A minibinder for a uracil-DNA glycosylase-like protein

The target is a uracil-DNA glycosylase-like domain-containing protein from Bacillota. Its site combines hydrophobic helical surface with charged residues on a neighboring loop and strand.

Target sequence: MSIRGFCPFVNGDSKILILGSFPSVKSREENFYYGNRQNRFWSTLAQIFGEKLPTTVEEKKSMLLKHNVALWDVVVECEIEGSLDANIKNAVVCDMTQIFKTADIKRIFLNGGAAKKYFKKAYPNLMAITDCLPSTSPANAKFDFKIWKKTLTSALAERGKQ

Starting binder, 88 residues: MSEEDKKKARERSEEVFERLKDVEDPELKEIAKRMRELAKKMIEVFELEKFERKLRKFVIAHGLALASGDVDEAYKLLKEVEKAIESQ

This is the structural model for those sequences.
Amino acid sequence: MSIRGFCPFVNGDSKILILGSFPSVKSREENFYYGNRQNRFWSTLAQIFGEKLPTTVEEKKSMLLKHNVALWDVVVECEIEGSLDANIKNAVVCDMTQIFKTADIKRIFLNGGAAKKYFKKAYPNLMAITDCLPSTSPANAKFDFKIWKKTLTSALAERGKQ
Amino acid sequence: MSEEDKKKARERSEEVFERLKDVEDPELKEIAKRMRELAKKMIEVFELEKFERKLRKFVIAHGLALASGDVDEAYKLLKEVEKAIESQ
């Protein structure tokens, strides 16, 4: 039985797009991205932005909007057991046209290897404006905050140009 | 643009167009070939920020065209760049 993920969190001011693979069970239960308290996503963004760690969905949305960050997932519908990306089957990939119609996205970031796999297959040419980042999942023992900080800081500087 | 900026623009252009040169669609291949030549001219007449914006818009239009089969936006951007260069 297929499960749908989230609609994109994006508006006309968004400049950076971060794509995961598919929402975890905890994220679907909370009805917002990266809901597992052990996921490093929110603490990583907050540290990079110099912000207080957001704990409510409203605080998370506010931080994203303040910094012109959009969120989505590469897989928008699939069959999955639990939260592991390896269990994704029969994936339906996101339609990037609506993102680019809504916002002038300058950089795309893929959070983890599954997001990279599906996105590169569907949109190989968009990889030219895309960076791959180590998964923020608690399951990723090789998470590297320095890579996230270096890469996003460069994109934040470019966000202010034009 | 400065010589440092020109170096960045040339490196960026090479990275982009190496990814695009092997597309199977003959029309998209020709559009990318034409845009690659225009990028050399953009480097000589635009500031880095304008170059990067034009190149990014092209990458997006070309990438969506590859997925959808609709090349109209990629052609439109090619023509806009040609016109912008000529107005310098």

The structures and outcomes here all come from prediction, so each effect on binding is a plausible estimate and has not been measured.

The site spans target residues M96, T97, F100, D104 to R107, and A122 to I129. Below, residues numbered above 88 are the target's, and all others are the binder's. Each candidate is made from the working design, the best so far, and compared with it.

What does L20T/I60Y/H62L do to the starting binder?

Result: It is strongly disfavored by the calculation, with no reliable pose. Originally, L20 in helix 1 rests against target N125, while in helix 3, I60 packs against F100 and I129 and H62 hydrogen-bonds to N125. Tyrosine may be too bulky at 60, but the replacements cannot be judged separately.

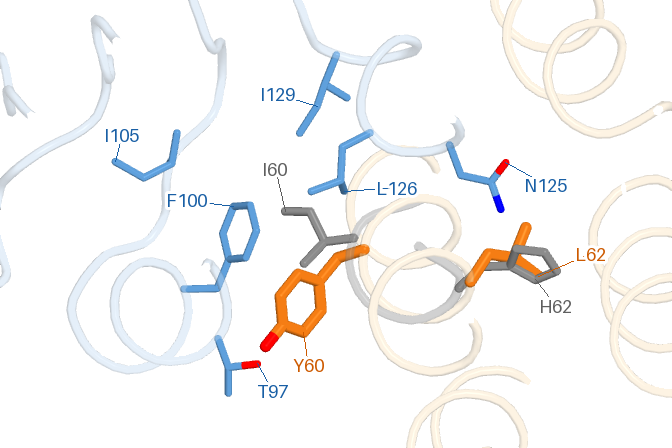
I60Y and H62L, overlaid on the earlier pose near target F100, N125 and I129, with old side chains gray, new ones orange and target residues blue. Here and below, any dashes link polar atoms that lie close in one sampled model; the text goes by what most predictions agree on, which may be fewer bonds.

How does L64M, in helix 3, compare?

Result: It is predicted to be harmless, with no clear gain, so leucine stays. L64 lies against target M96, T97 and F100. Methionine keeps these contacts and also reaches Y123, suggesting that this largely nonpolar patch accepts either side chain.

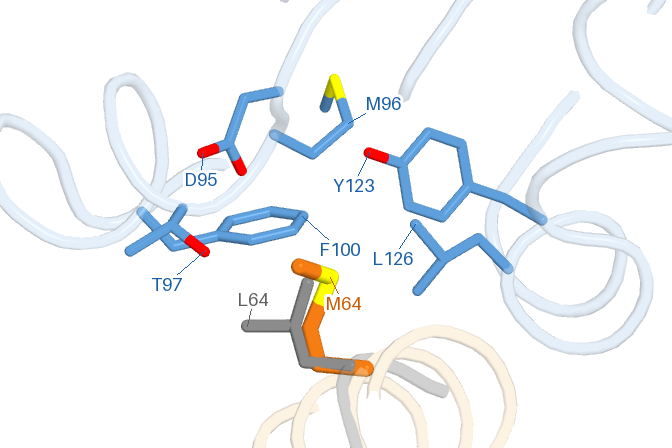
L64M beside target M96, T97, F100 and Y123.

What happens with R12F/L20N/R56D?

Result: The candidate underperforms badly in silico and has no dependable pose. Phenylalanine cannot replace the hydrogen bond from R12, in helix 1, to the target's A128 backbone, and asparagine makes position 20 polar. In helix 3, aspartate puts a negative charge where R56 forms a salt bridge with D104. Any of these could contribute.

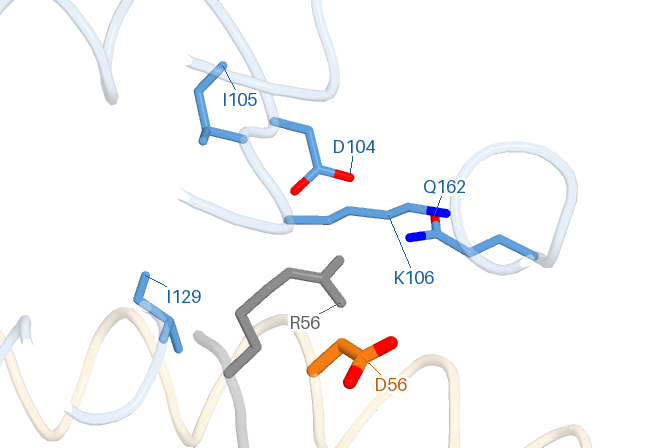
R56D, overlaid on the earlier pose near target D104 and K106.

What about E49L/L64I, both in helix 3?

Result: The pair is predicted to weaken binding greatly, and the pose becomes uncertain. Before the change, E49 touches target K161. Isoleucine branches closer to the backbone than leucine and may fit poorly against M96, T97 and F100, though E49L could equally be responsible.

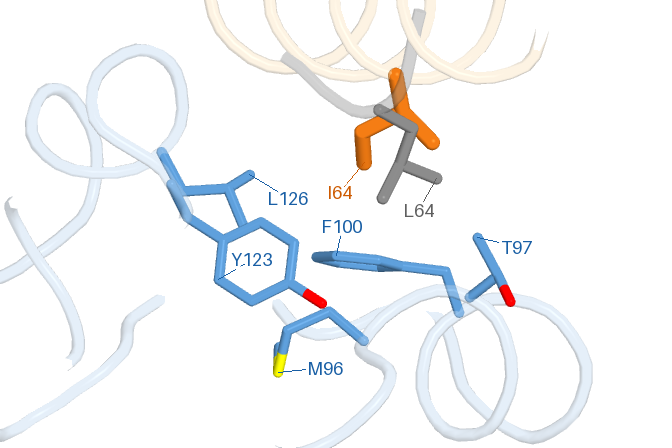
L64I beside target M96, T97 and F100.

How does L20Y/E49W fare?

Result: It is far inferior by the score, with no trustworthy placement on the target. Large aromatic rings replace the side chains touching N125 and K161. Crowding is a possible cause, but there are no new contacts to confirm it.

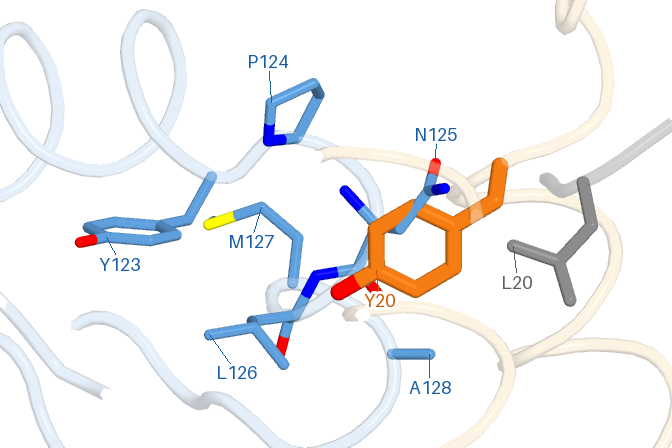
L20Y, overlaid on the earlier pose near target P124 and N125.

What is the effect of R19I, in helix 1?

Result: It is predicted to strengthen binding and becomes the working design. Arginine lies against target M127 and A128, whereas isoleucine packs against A128. The contacts alone do not explain the gain, but a compact hydrocarbon may suit this nonpolar spot better than a long, charged chain.

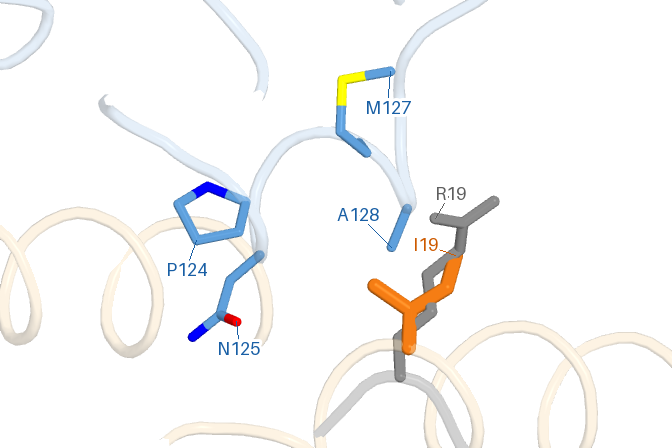
R19I beside target M127 and A128.

What follows from K57N, in helix 3?

Result: The calculation disfavors it heavily and finds no convincing pose. K57 forms a salt bridge with target D104, which the shorter, neutral asparagine cannot make. As this is the only replacement, that charge pair probably helps hold the binder in place.

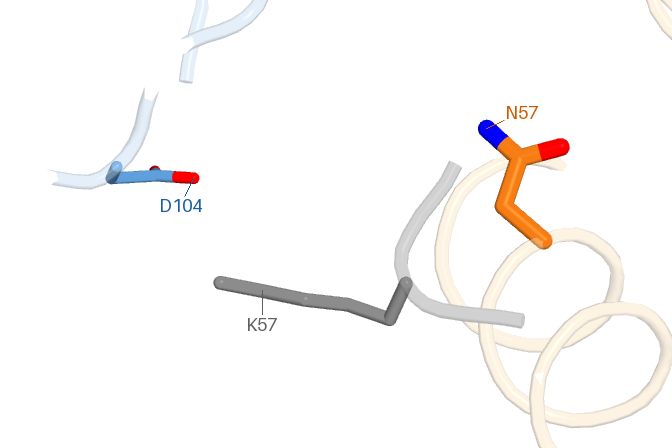
K57N, overlaid on the earlier pose near target D104.

How does I19R/L64R perform?

Result: It is predicted to be very harmful, leaving the pose unresolved. I19R undoes the earlier gain beside target A128, but the starting binder has a pose with R19. The likelier main cause is therefore L64R, which brings a charge to the patch of M96, T97 and F100.

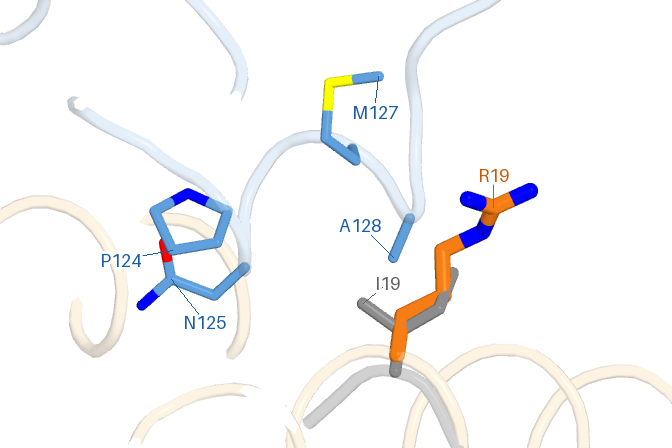
I19R beside target M127 and A128.

What do R36A/R53E/S87A, in helices 2, 3 and 4 respectively, change?

Result: This candidate outperforms the working design in silico and replaces it. None of the original residues touches the target consistently, and afterward E53 only grazes Q162. Elsewhere, binder V23 now packs against N125, and H62 adds a backbone hydrogen bond to it. The benefit may be indirect and cannot be assigned to one replacement.

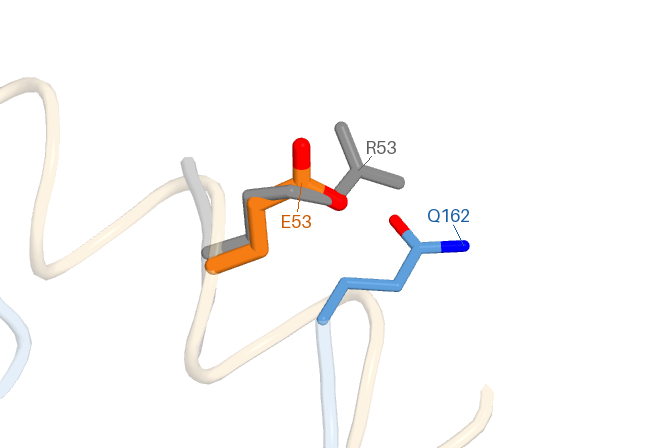
R53E beside target Q162.

What comes of H62F/L66N, both in helix 3?

Result: The pair is favored by the calculation and is carried forward. F62 packs against target N125 in place of histidine's hydrogen bonds, while N66 trades leucine's contact with P124 for a hydrogen bond to N125. The two positions seem to exchange roles, so N125 keeps a polar partner.

Binder I19 also gains contact with N125 and loses it with M127, V23 eases away from N125, and R56 gains a hydrogen bond to the I105 backbone. Neither replacement can take sole credit.

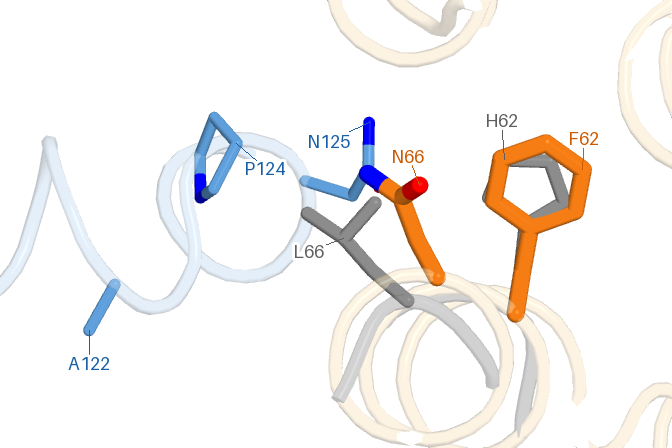
H62F and L66N beside target A122, P124 and N125.

What does V23R, in the loop after helix 1, do?

Result: Predicted binding is much weaker. Valine only brushes target N125 and arginine packs against it, but binder I19 loses its contact with N125 and L64 its contact with T97. The longer side chain may nudge the binder out of position.

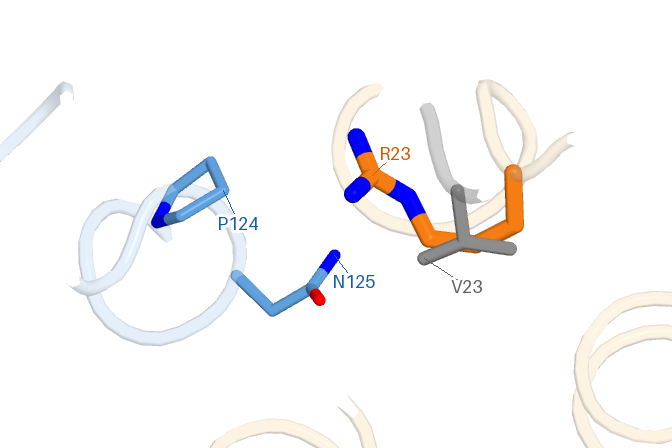
V23R beside target P124 and N125.

How does V16P/L64R compare?

Result: It falls far behind in silico, without a credible pose. V16 packs against target A128, and proline there is likely to disrupt helix 1. Arginine again brings charge to the nonpolar patch at 64. Either could account for the loss.

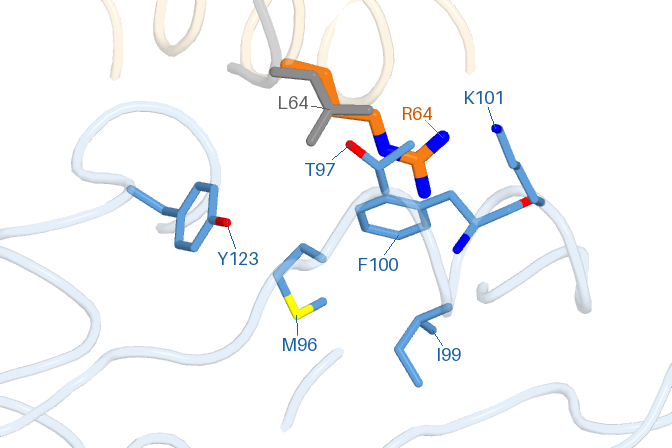
L64R, overlaid on the earlier pose near target M96, T97 and F100.

What about R12G/V16I, both in helix 1?

Result: The candidate is inferior by the score. Glycine removes R12's like-charge approach to target R107, but also its hydrogen bond to the A128 backbone. I16 still touches A128, while binder V59 no longer does. The lost bond, glycine's flexibility or isoleucine's extra bulk may outweigh any relief from repulsion.

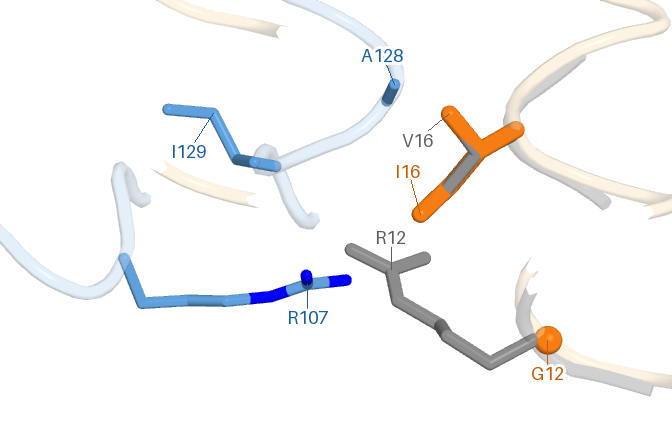
R12G and V16I beside target R107, A128 and I129.

What happens with V23I/E49Q/R56L?

Result: A large loss of binding is predicted. I23, like valine, only skims target N125, and Q49 grazes Q162 where glutamate has no lasting contact. L56 packs against K106 and I129 and removes the like charge near K106, but gives up arginine's salt bridge to D104 and hydrogen bond to I105. Binder N66 and I19 also lose their contacts with N125. R56L is the likeliest cause, though it is not tested alone.

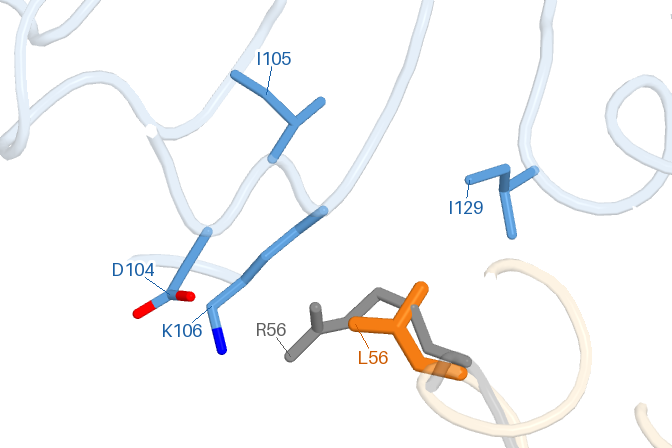
R56L beside target D104, I105, K106 and I129.

How does I60M, in helix 3, fare?

Result: It is predicted to be harmful. Isoleucine packs against both target F100 and I129, while methionine keeps only F100. The branched shape apparently spans this hydrophobic surface better.

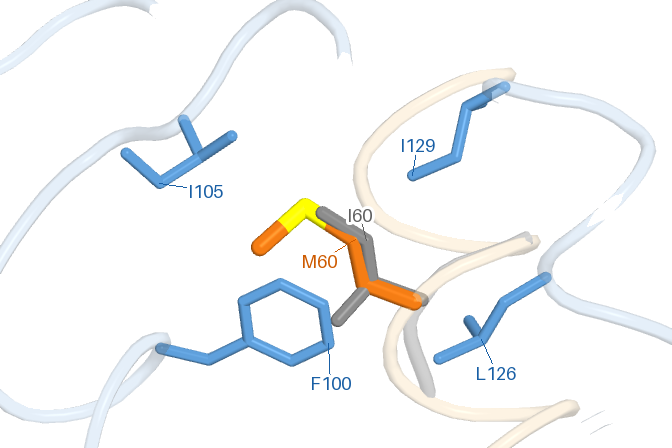
I60M beside target F100 and I129.

The best design overall carries R19I/R36A/R53E/H62F/L66N/S87A. It is far superior to the start by the score, and its interface is predicted with confidence.

Final sequence: MSEEDKKKARERSEEVFEILKDVEDPELKEIAKRMAELAKKMIEVFELEKFEEKLRKFVIAFGLANASGDVDEAYKLLKEVEKAIEAQ

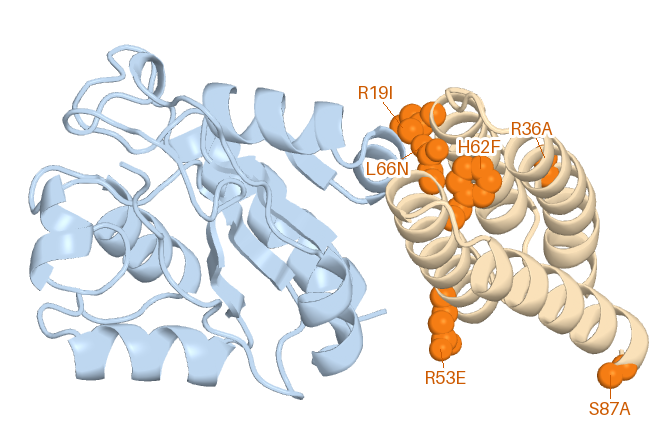
The final complex, with the target pale blue, the binder pale orange and side chains that differ from the start as orange spheres.

The predictions favor a hydrophobic center on helix 3: isoleucine at 60 against target F100 and I129, and leucine or methionine at 64 against M96, T97 and F100. Binder V59 on A128 and I129, and A67 on Y123, flank it. Beside this center, they favor positive charges at 56 and 57 facing D104, with the clearest evidence for K57.

Around target N125 and A128, they favor nonpolar V16, I19 and L20, the F62 and N66 pair for packing and hydrogen bonding, and R12 reaching the A128 backbone. They argue against asparagine at 57, methionine at 60 and arginine at 23. Less certainly, since these appear only in combinations, they also argue against charge at 64, removing arginine at 56, and proline or glycine in helix 1.